# Minibinder variants against a bacterial cupin domain protein

Target, a bacterial cupin domain protein: MKNLYTPPRPEPIDEFIEVLAGSGRTRVERIISRGQASPEGFWYDQDEHEFVAVLQGAARLRLQAPDEEVVLGPGDHLTIHAHRRHRVEWTSPDEPTIWLAVFYADASD

Starting binder: NNKYALEVLEFLLRMLKNSVWSKDSQEKLAKQFKKQLKSAIKLLKKENNEETLEEAKEIVEEIKEVYKELFGEPYKELDEVIEEIEEMQ

Predicted starting complex, target first:
């Protein structure tokens, strides 16, 4: 049994992504950010839907179509549908931000 | 073994495949970056010998600079990738 709040060893300096589970076109990731944000000009544009929750820390996302800013603290979540462009505007530099993300596709994809 | 190096490089490749960039110069550099990542991953999946490991290390050194140019800061885990390759030499 593992704990989502237990950092990997050795502790990474940069943003860390770990695949926790997956089958077919579904995968579950833990993401640990330490102040990283999307660089100027960068947008995620994914083939998968993404359910994402913040378990610890703080973050701010920007989404397009419609233009939307979302502030996330512990327990907050949202679903970002495929190809809705988004970027990480900010993650807290004061503590690790722990994300849980589930990527999935439509049944008929 | 090179499991960590592959995990880091494959993460970066997936991220770049799932992204778009506002400027044409950024897209050109991102395309170059993806090609370099694919090459380094391919080399590290082969049976390791001194020549393939040295070639992979050289590509990762180039990748460090491309990442810094696109993202504005170094990705320190690429230093750890280089160290892992060096430990296999």
């Amino acid at each position: 049994m593992k704990n989502l709040y237990t950092p990997p060893r050795p502790e990474p300096i940069d943003e860390f992504i770990e695949v926790l589970a997956g089958s077919g076109r579904t995968r579950v990731e833990r993401i640990i950010s330490r102040g990283q944000a999307s660089p100027e000009g960068f947008w995620y544009d994914q083939d998968e839907h993404e359910f994402v929750a913040v378990l610890q820390g703080a973050a701010r996302l920007r989404l397009q179509a419609p233009d939307e800013e979302v502030v996330l603290g512990p327990g907050d979540h949202l679903t970002i549908h495929a190809h809705r462009r988004h970027r990480v505007e900010w993650t807290s530099p004061d503590e690790p931000t722990i994300w849980l993300a589930v990527f999935y596709a439509d049944a008929s994809d | 073994n090179n499991k960590y190096a592959l995990e880091v490089l494959e993460f970066l490749l997936r991220m770049l495949k799932n992204s778009v960039w506002s400027k044409d110069s950024q897209e050109k550099l991102a395309k170059q970056f993806k090609k370099q990542l694919k090459s380094a991953i391919k080399l590290l999946k082969k049976e390791n010998n001194e020549e393939t490991l040295e070639e992979a290390k050289e590509i990762v050194e180039e990748i460090k600079e491309v990442y810094k140019e696109l993202f504005g800061e170094p990705y320190k885990e690429l230093d750890e990738v280089i160290e892992e390759i060096e430990e296999m030499q």

All structures and binding changes described here were computed, and none was measured.

## The binder's strand and the surrounding helices

The S19->A mutation probably left the binder holding the target about as tightly as before. Both serine and alanine, in the binder's short strand, rested against target F42, suggesting that the hydroxyl added little. The starting sequence remained the working design.

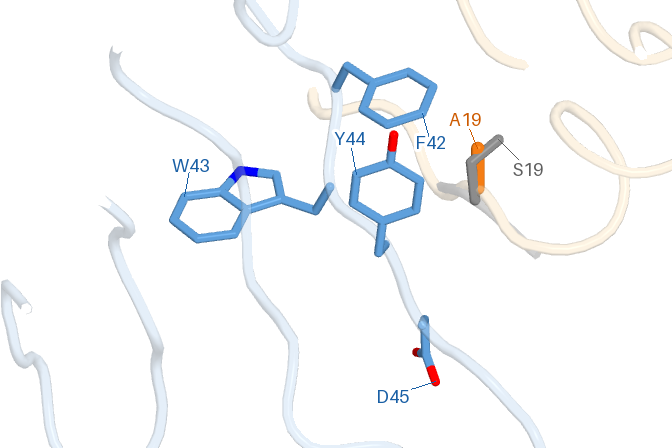
S19->A beside target F42, W43, Y44 and D45, with the old side chain gray, the new one orange and target residues blue. Dashes in these pictures mark polar contacts in a single prediction; the text counts only contacts that most of the models share.

Predicted binding after L70->F was far worse than that of the working design. The leucine, in the binder's third helix, only grazed target P39, and the variant could not be placed on the target with confidence. The larger ring may have been hard to accommodate.

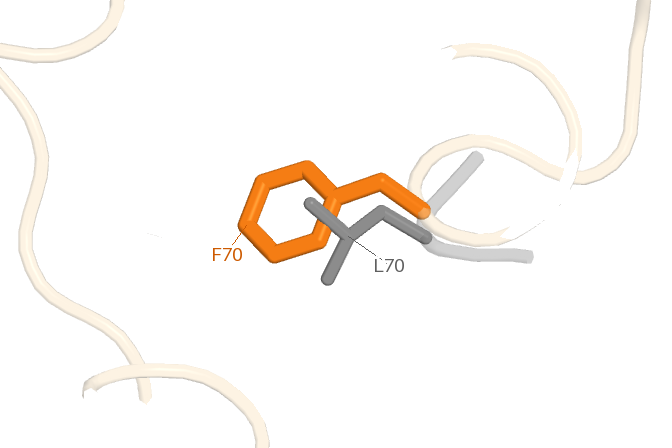
L70->F, with no target residue near enough to be drawn.

With E77->R, the complex was likely much looser. The glutamate in the fourth helix lay at the fringe of target P12, D14, E15 and F16. A positive charge might seem suited to that acidic stretch, but no reliable binding arrangement emerged, and the light original contacts did not explain why.

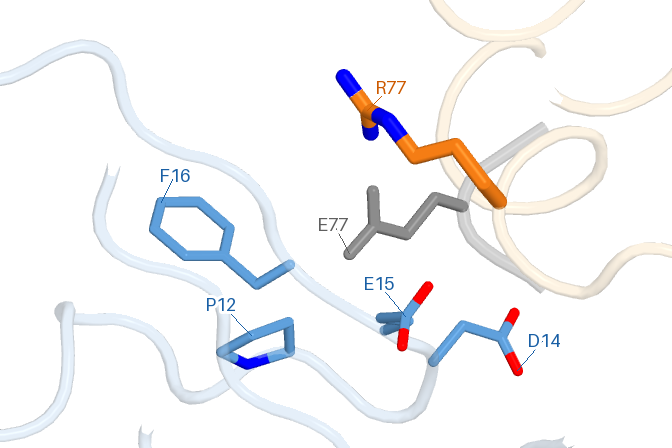
E77->R laid onto the working design's pose, near target P12, D14, E15 and F16.

The Y75->H variant was predicted to bind far less strongly than the working design. The tyrosine, in a binder loop, had leaned on target D14. The smaller, more polar histidine may not have replaced that packing, although the variant's position on the target was too uncertain to tell.

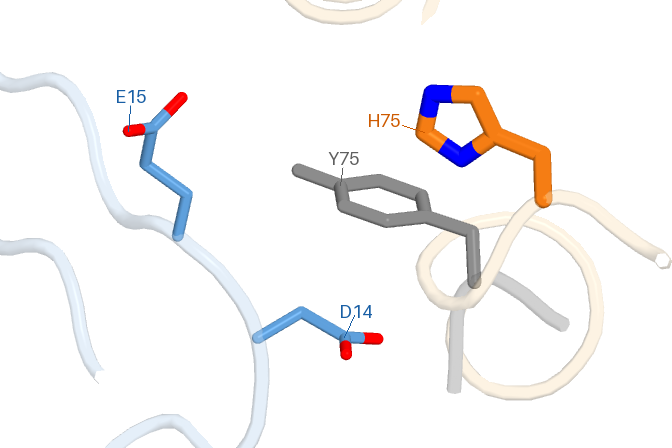
Y75->H overlaid on the working design's pose, beside target D14 and E15.

Relative to the working design, M15->L greatly weakened the modelled association. The methionine in the first helix just reached target F42 and Y44, and the variant gave no dependable complex. Leucine, shorter and branched, may have suited this aromatic surface less than a long, flexible chain.

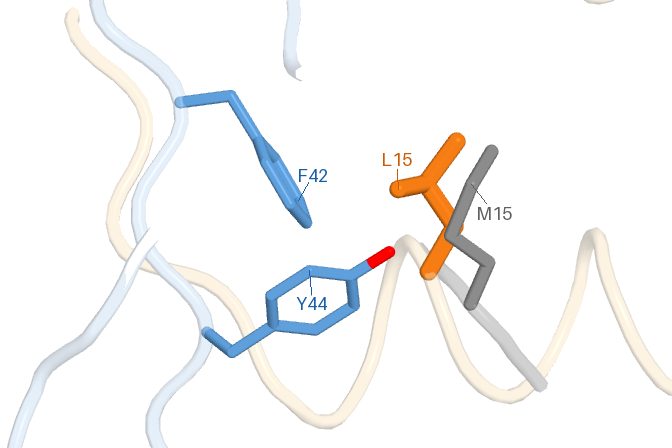
M15->L next to target F42 and Y44.

For S19->V, expected affinity was much lower. The serine had sat against target F42, whereas with valine the binder found no convincing placement. Since alanine had been tolerated, this strand position seemed to have room only for a small side chain.

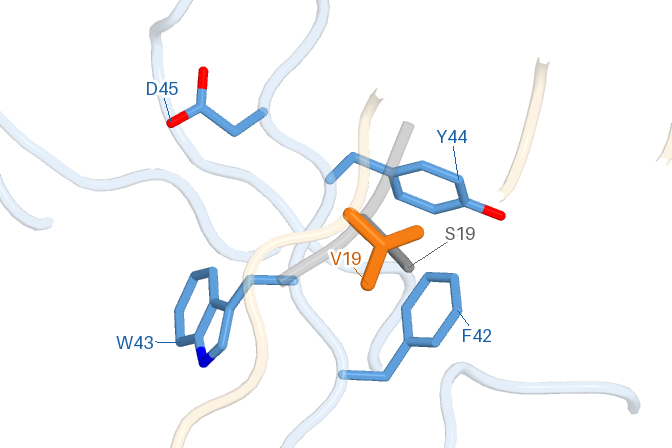
S19->V alongside target F42, W43, Y44 and D45.

## The face of the first helix

M15->K probably made the binder grip the target more tightly. Where methionine had only brushed target F42 and Y44, lysine packed against both and formed a salt bridge with target E15. Unlike leucine, it offered a long, unbranched chain to lie along the rings and a charged tip, a plausible reason for the gain. The mutation entered the working design.

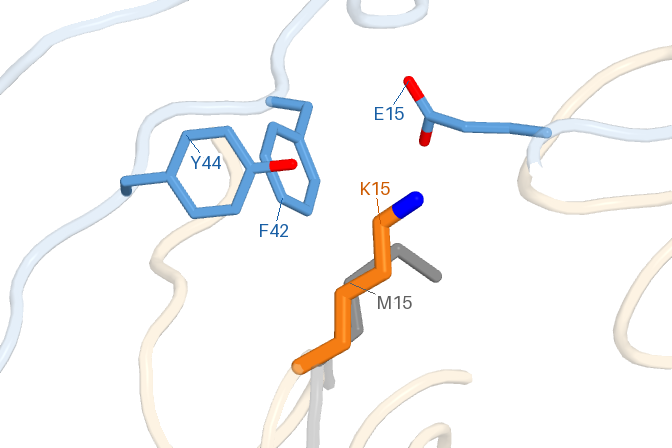
M15->K with target E15, F42 and Y44.

Computed binding after F11->Q was better than that of the working design, and this mutation was also kept. Phenylalanine in the first helix had packed against target I17; glutamine hydrogen-bonded to that residue's backbone. The gain came despite the loss of salt bridges from binder R14 to target E29 and binder K15 to target E15, and of a hydrogen bond from binder Y75 to the E15 backbone.

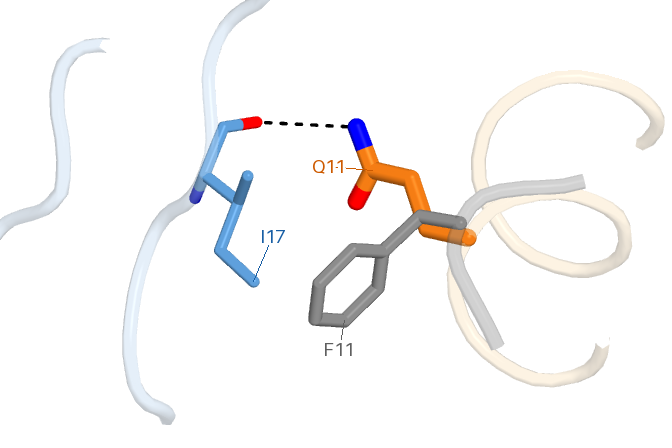
F11->Q beside target I17.

## Contacts on either side of the paired strands

The complex bearing Q26->M was likely far looser than that of the working design. Glutamine in the second helix had hydrogen-bonded to the backbone of target E40, while methionine, lacking the amide, made no lasting contact. Among other shifts, binder S22 lost a hydrogen bond to the target G41 backbone, binder K15 left target F42, and binder K17 approached the similarly charged target R27.

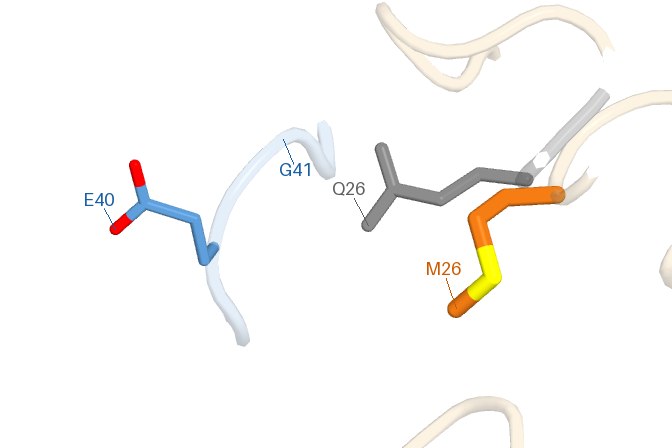
Q26->M near target E40 and G41.

The F71->L variant was modelled as binding much less strongly. Both side chains, in the third helix, packed against target P39, so the contacts alone did not explain the drop. Aromatic rings often stack well on proline, which leucine may have failed to reproduce.

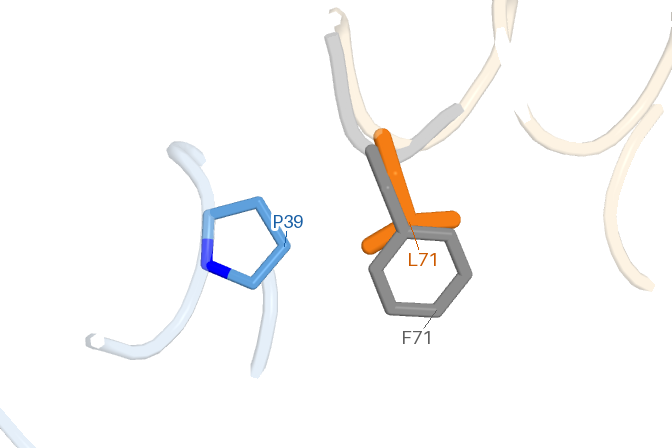
F71->L beside target P39.

N18->H sharply weakened the predicted association. At the end of the first helix, histidine kept asparagine's main-chain hydrogen bond with target D45 and its packing against target Q46. Binder K15 regained its salt bridge and binder E77 bonded to the target I13 backbone, but binder V20 lost its packing against target W43 and R85. The bulkier ring may have unsettled the adjoining strand.

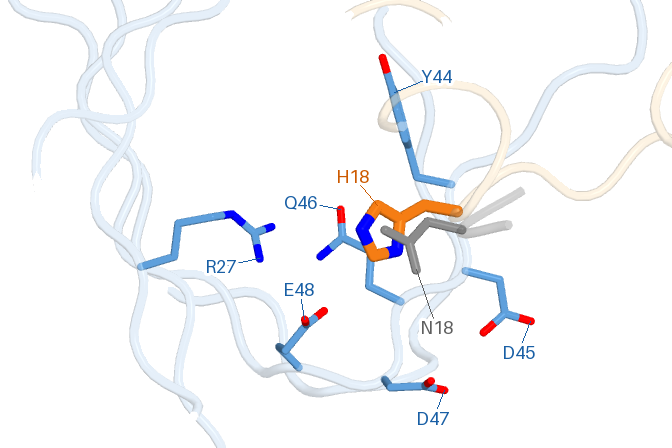
N18->H among target R27, Y44, D45, Q46, D47 and E48.

For Q26->H, computed affinity was lower than the working design's. Histidine only skimmed target E40, without glutamine's hydrogen bond, and binder S22 again lost a bond to the target G41 backbone. Polarity alone apparently did not suffice here.

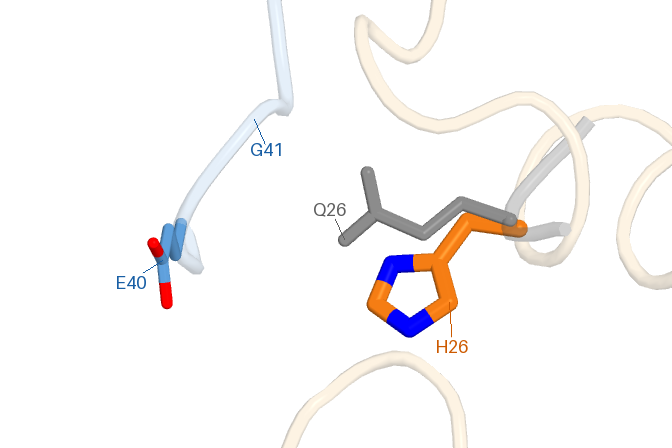
Q26->H near target E40 and G41.

## The first helix, the strand and the second helix

Q11->I probably left binding about as tight as before, and the working design kept glutamine. Isoleucine traded the hydrogen bond to target I17 for packing against it, while binder R14 packed against target R27 and recovered its salt bridge with target E29. The earlier gain at this position may therefore have owed more to removing the bulky phenylalanine than to adding a hydrogen bond.

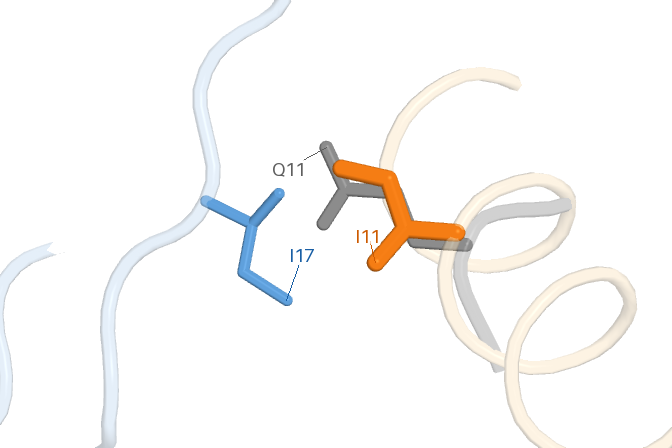
Q11->I beside target I17.

Predicted binding after V20->F was worse than that of the working design. Phenylalanine preserved the strand's main-chain hydrogen bond with target W43 and the packing against target W43 and R85, but lost valine's contact with target D45. Binder S22 also lost a bond to target G41, hinting that the large ring had nudged the strand.

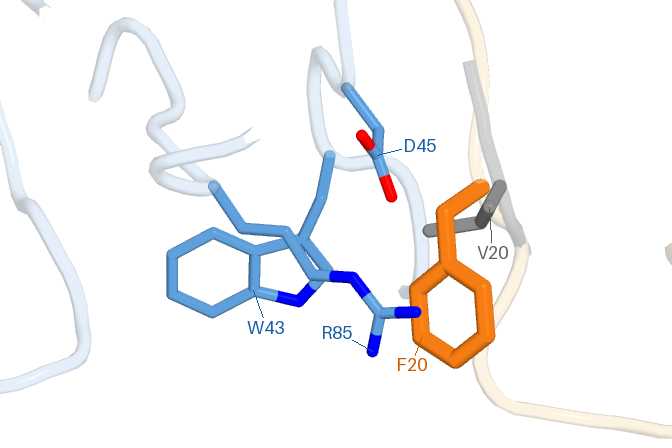
V20->F with target W43, D45 and R85.

With Q26->S, the complex was likely much looser. Serine, presumably too short to reach the target E40 backbone, made no sustained contact. As with methionine and histidine, a hydrogen bond from binder S22 to target G41 also disappeared, suggesting that glutamine helped seat the neighboring binder loop.

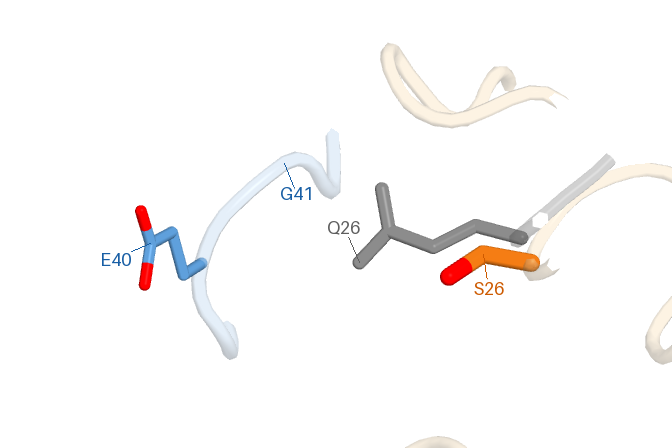
Q26->S near target E40 and G41.

The F33->M variant was predicted to bind more strongly and became the working design. Neither side chain, in the second helix, made persistent contact with the target, although binder R14 regained its salt bridge with target E29. The effect was presumably indirect, perhaps through altered packing within the binder.

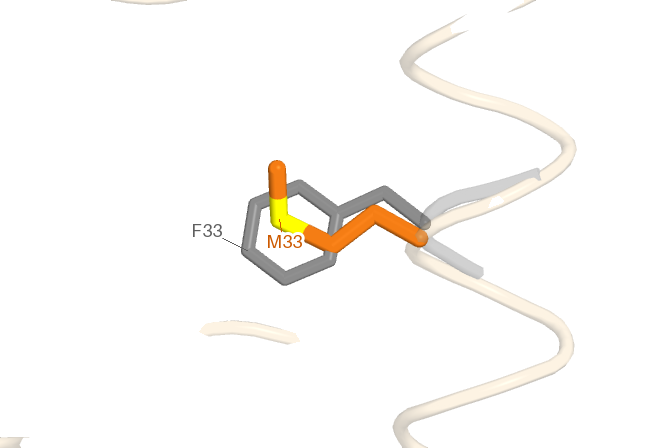
F33->M, with no target residue near enough to be drawn.

## The interface as a whole

The best design carried F11->Q/M15->K/F33->M. It was predicted to bind far better than the starting binder, and its interface was modelled with confidence.

Final binder: NNKYALEVLEQLLRKLKNSVWSKDSQEKLAKQMKKQLKSAIKLLKKENNEETLEEAKEIVEEIKEVYKELFGEPYKELDEVIEEIEEMQ

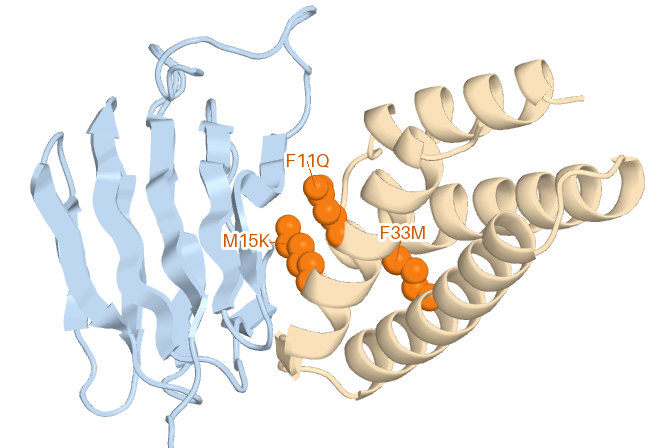
The final complex, with the target pale blue, the binder pale orange and the side chains that differ from the start as orange spheres.

The predictions favored a binder built around main-chain pairing, with binder N18, V20 and S22 bonded to target D45, W43 and G41, respectively. Compact side chains suited this stretch: asparagine at 18, serine or alanine at 19, and valine at 20. Beside it, binder W21 covered target P39 and F42, though it was never varied. Phenylalanine was preferred to leucine at binder position 71, against target P39, and only glutamine among the residues tried at 26 bonded to the target E40 backbone.

On the first helix, the predictions favored lysine at 15, lying along target F42 and Y44 even without its salt bridge, and a medium-sized residue at 11, either glutamine or isoleucine, against target I17. Methionine was preferred to phenylalanine at 33, away from direct contact. Binder Y75, K76 and E77 held the target loop at I13 and D14, despite the like charges of E77 and D14.

The changes to avoid, by these predictions, were added bulk at binder positions 18 to 20, loss of the glutamine at 26, leucine at 15 or 71, and histidine at 75. Light contact did not make a position safe to change, since phenylalanine at 70 and arginine at 77 were both strongly disfavored.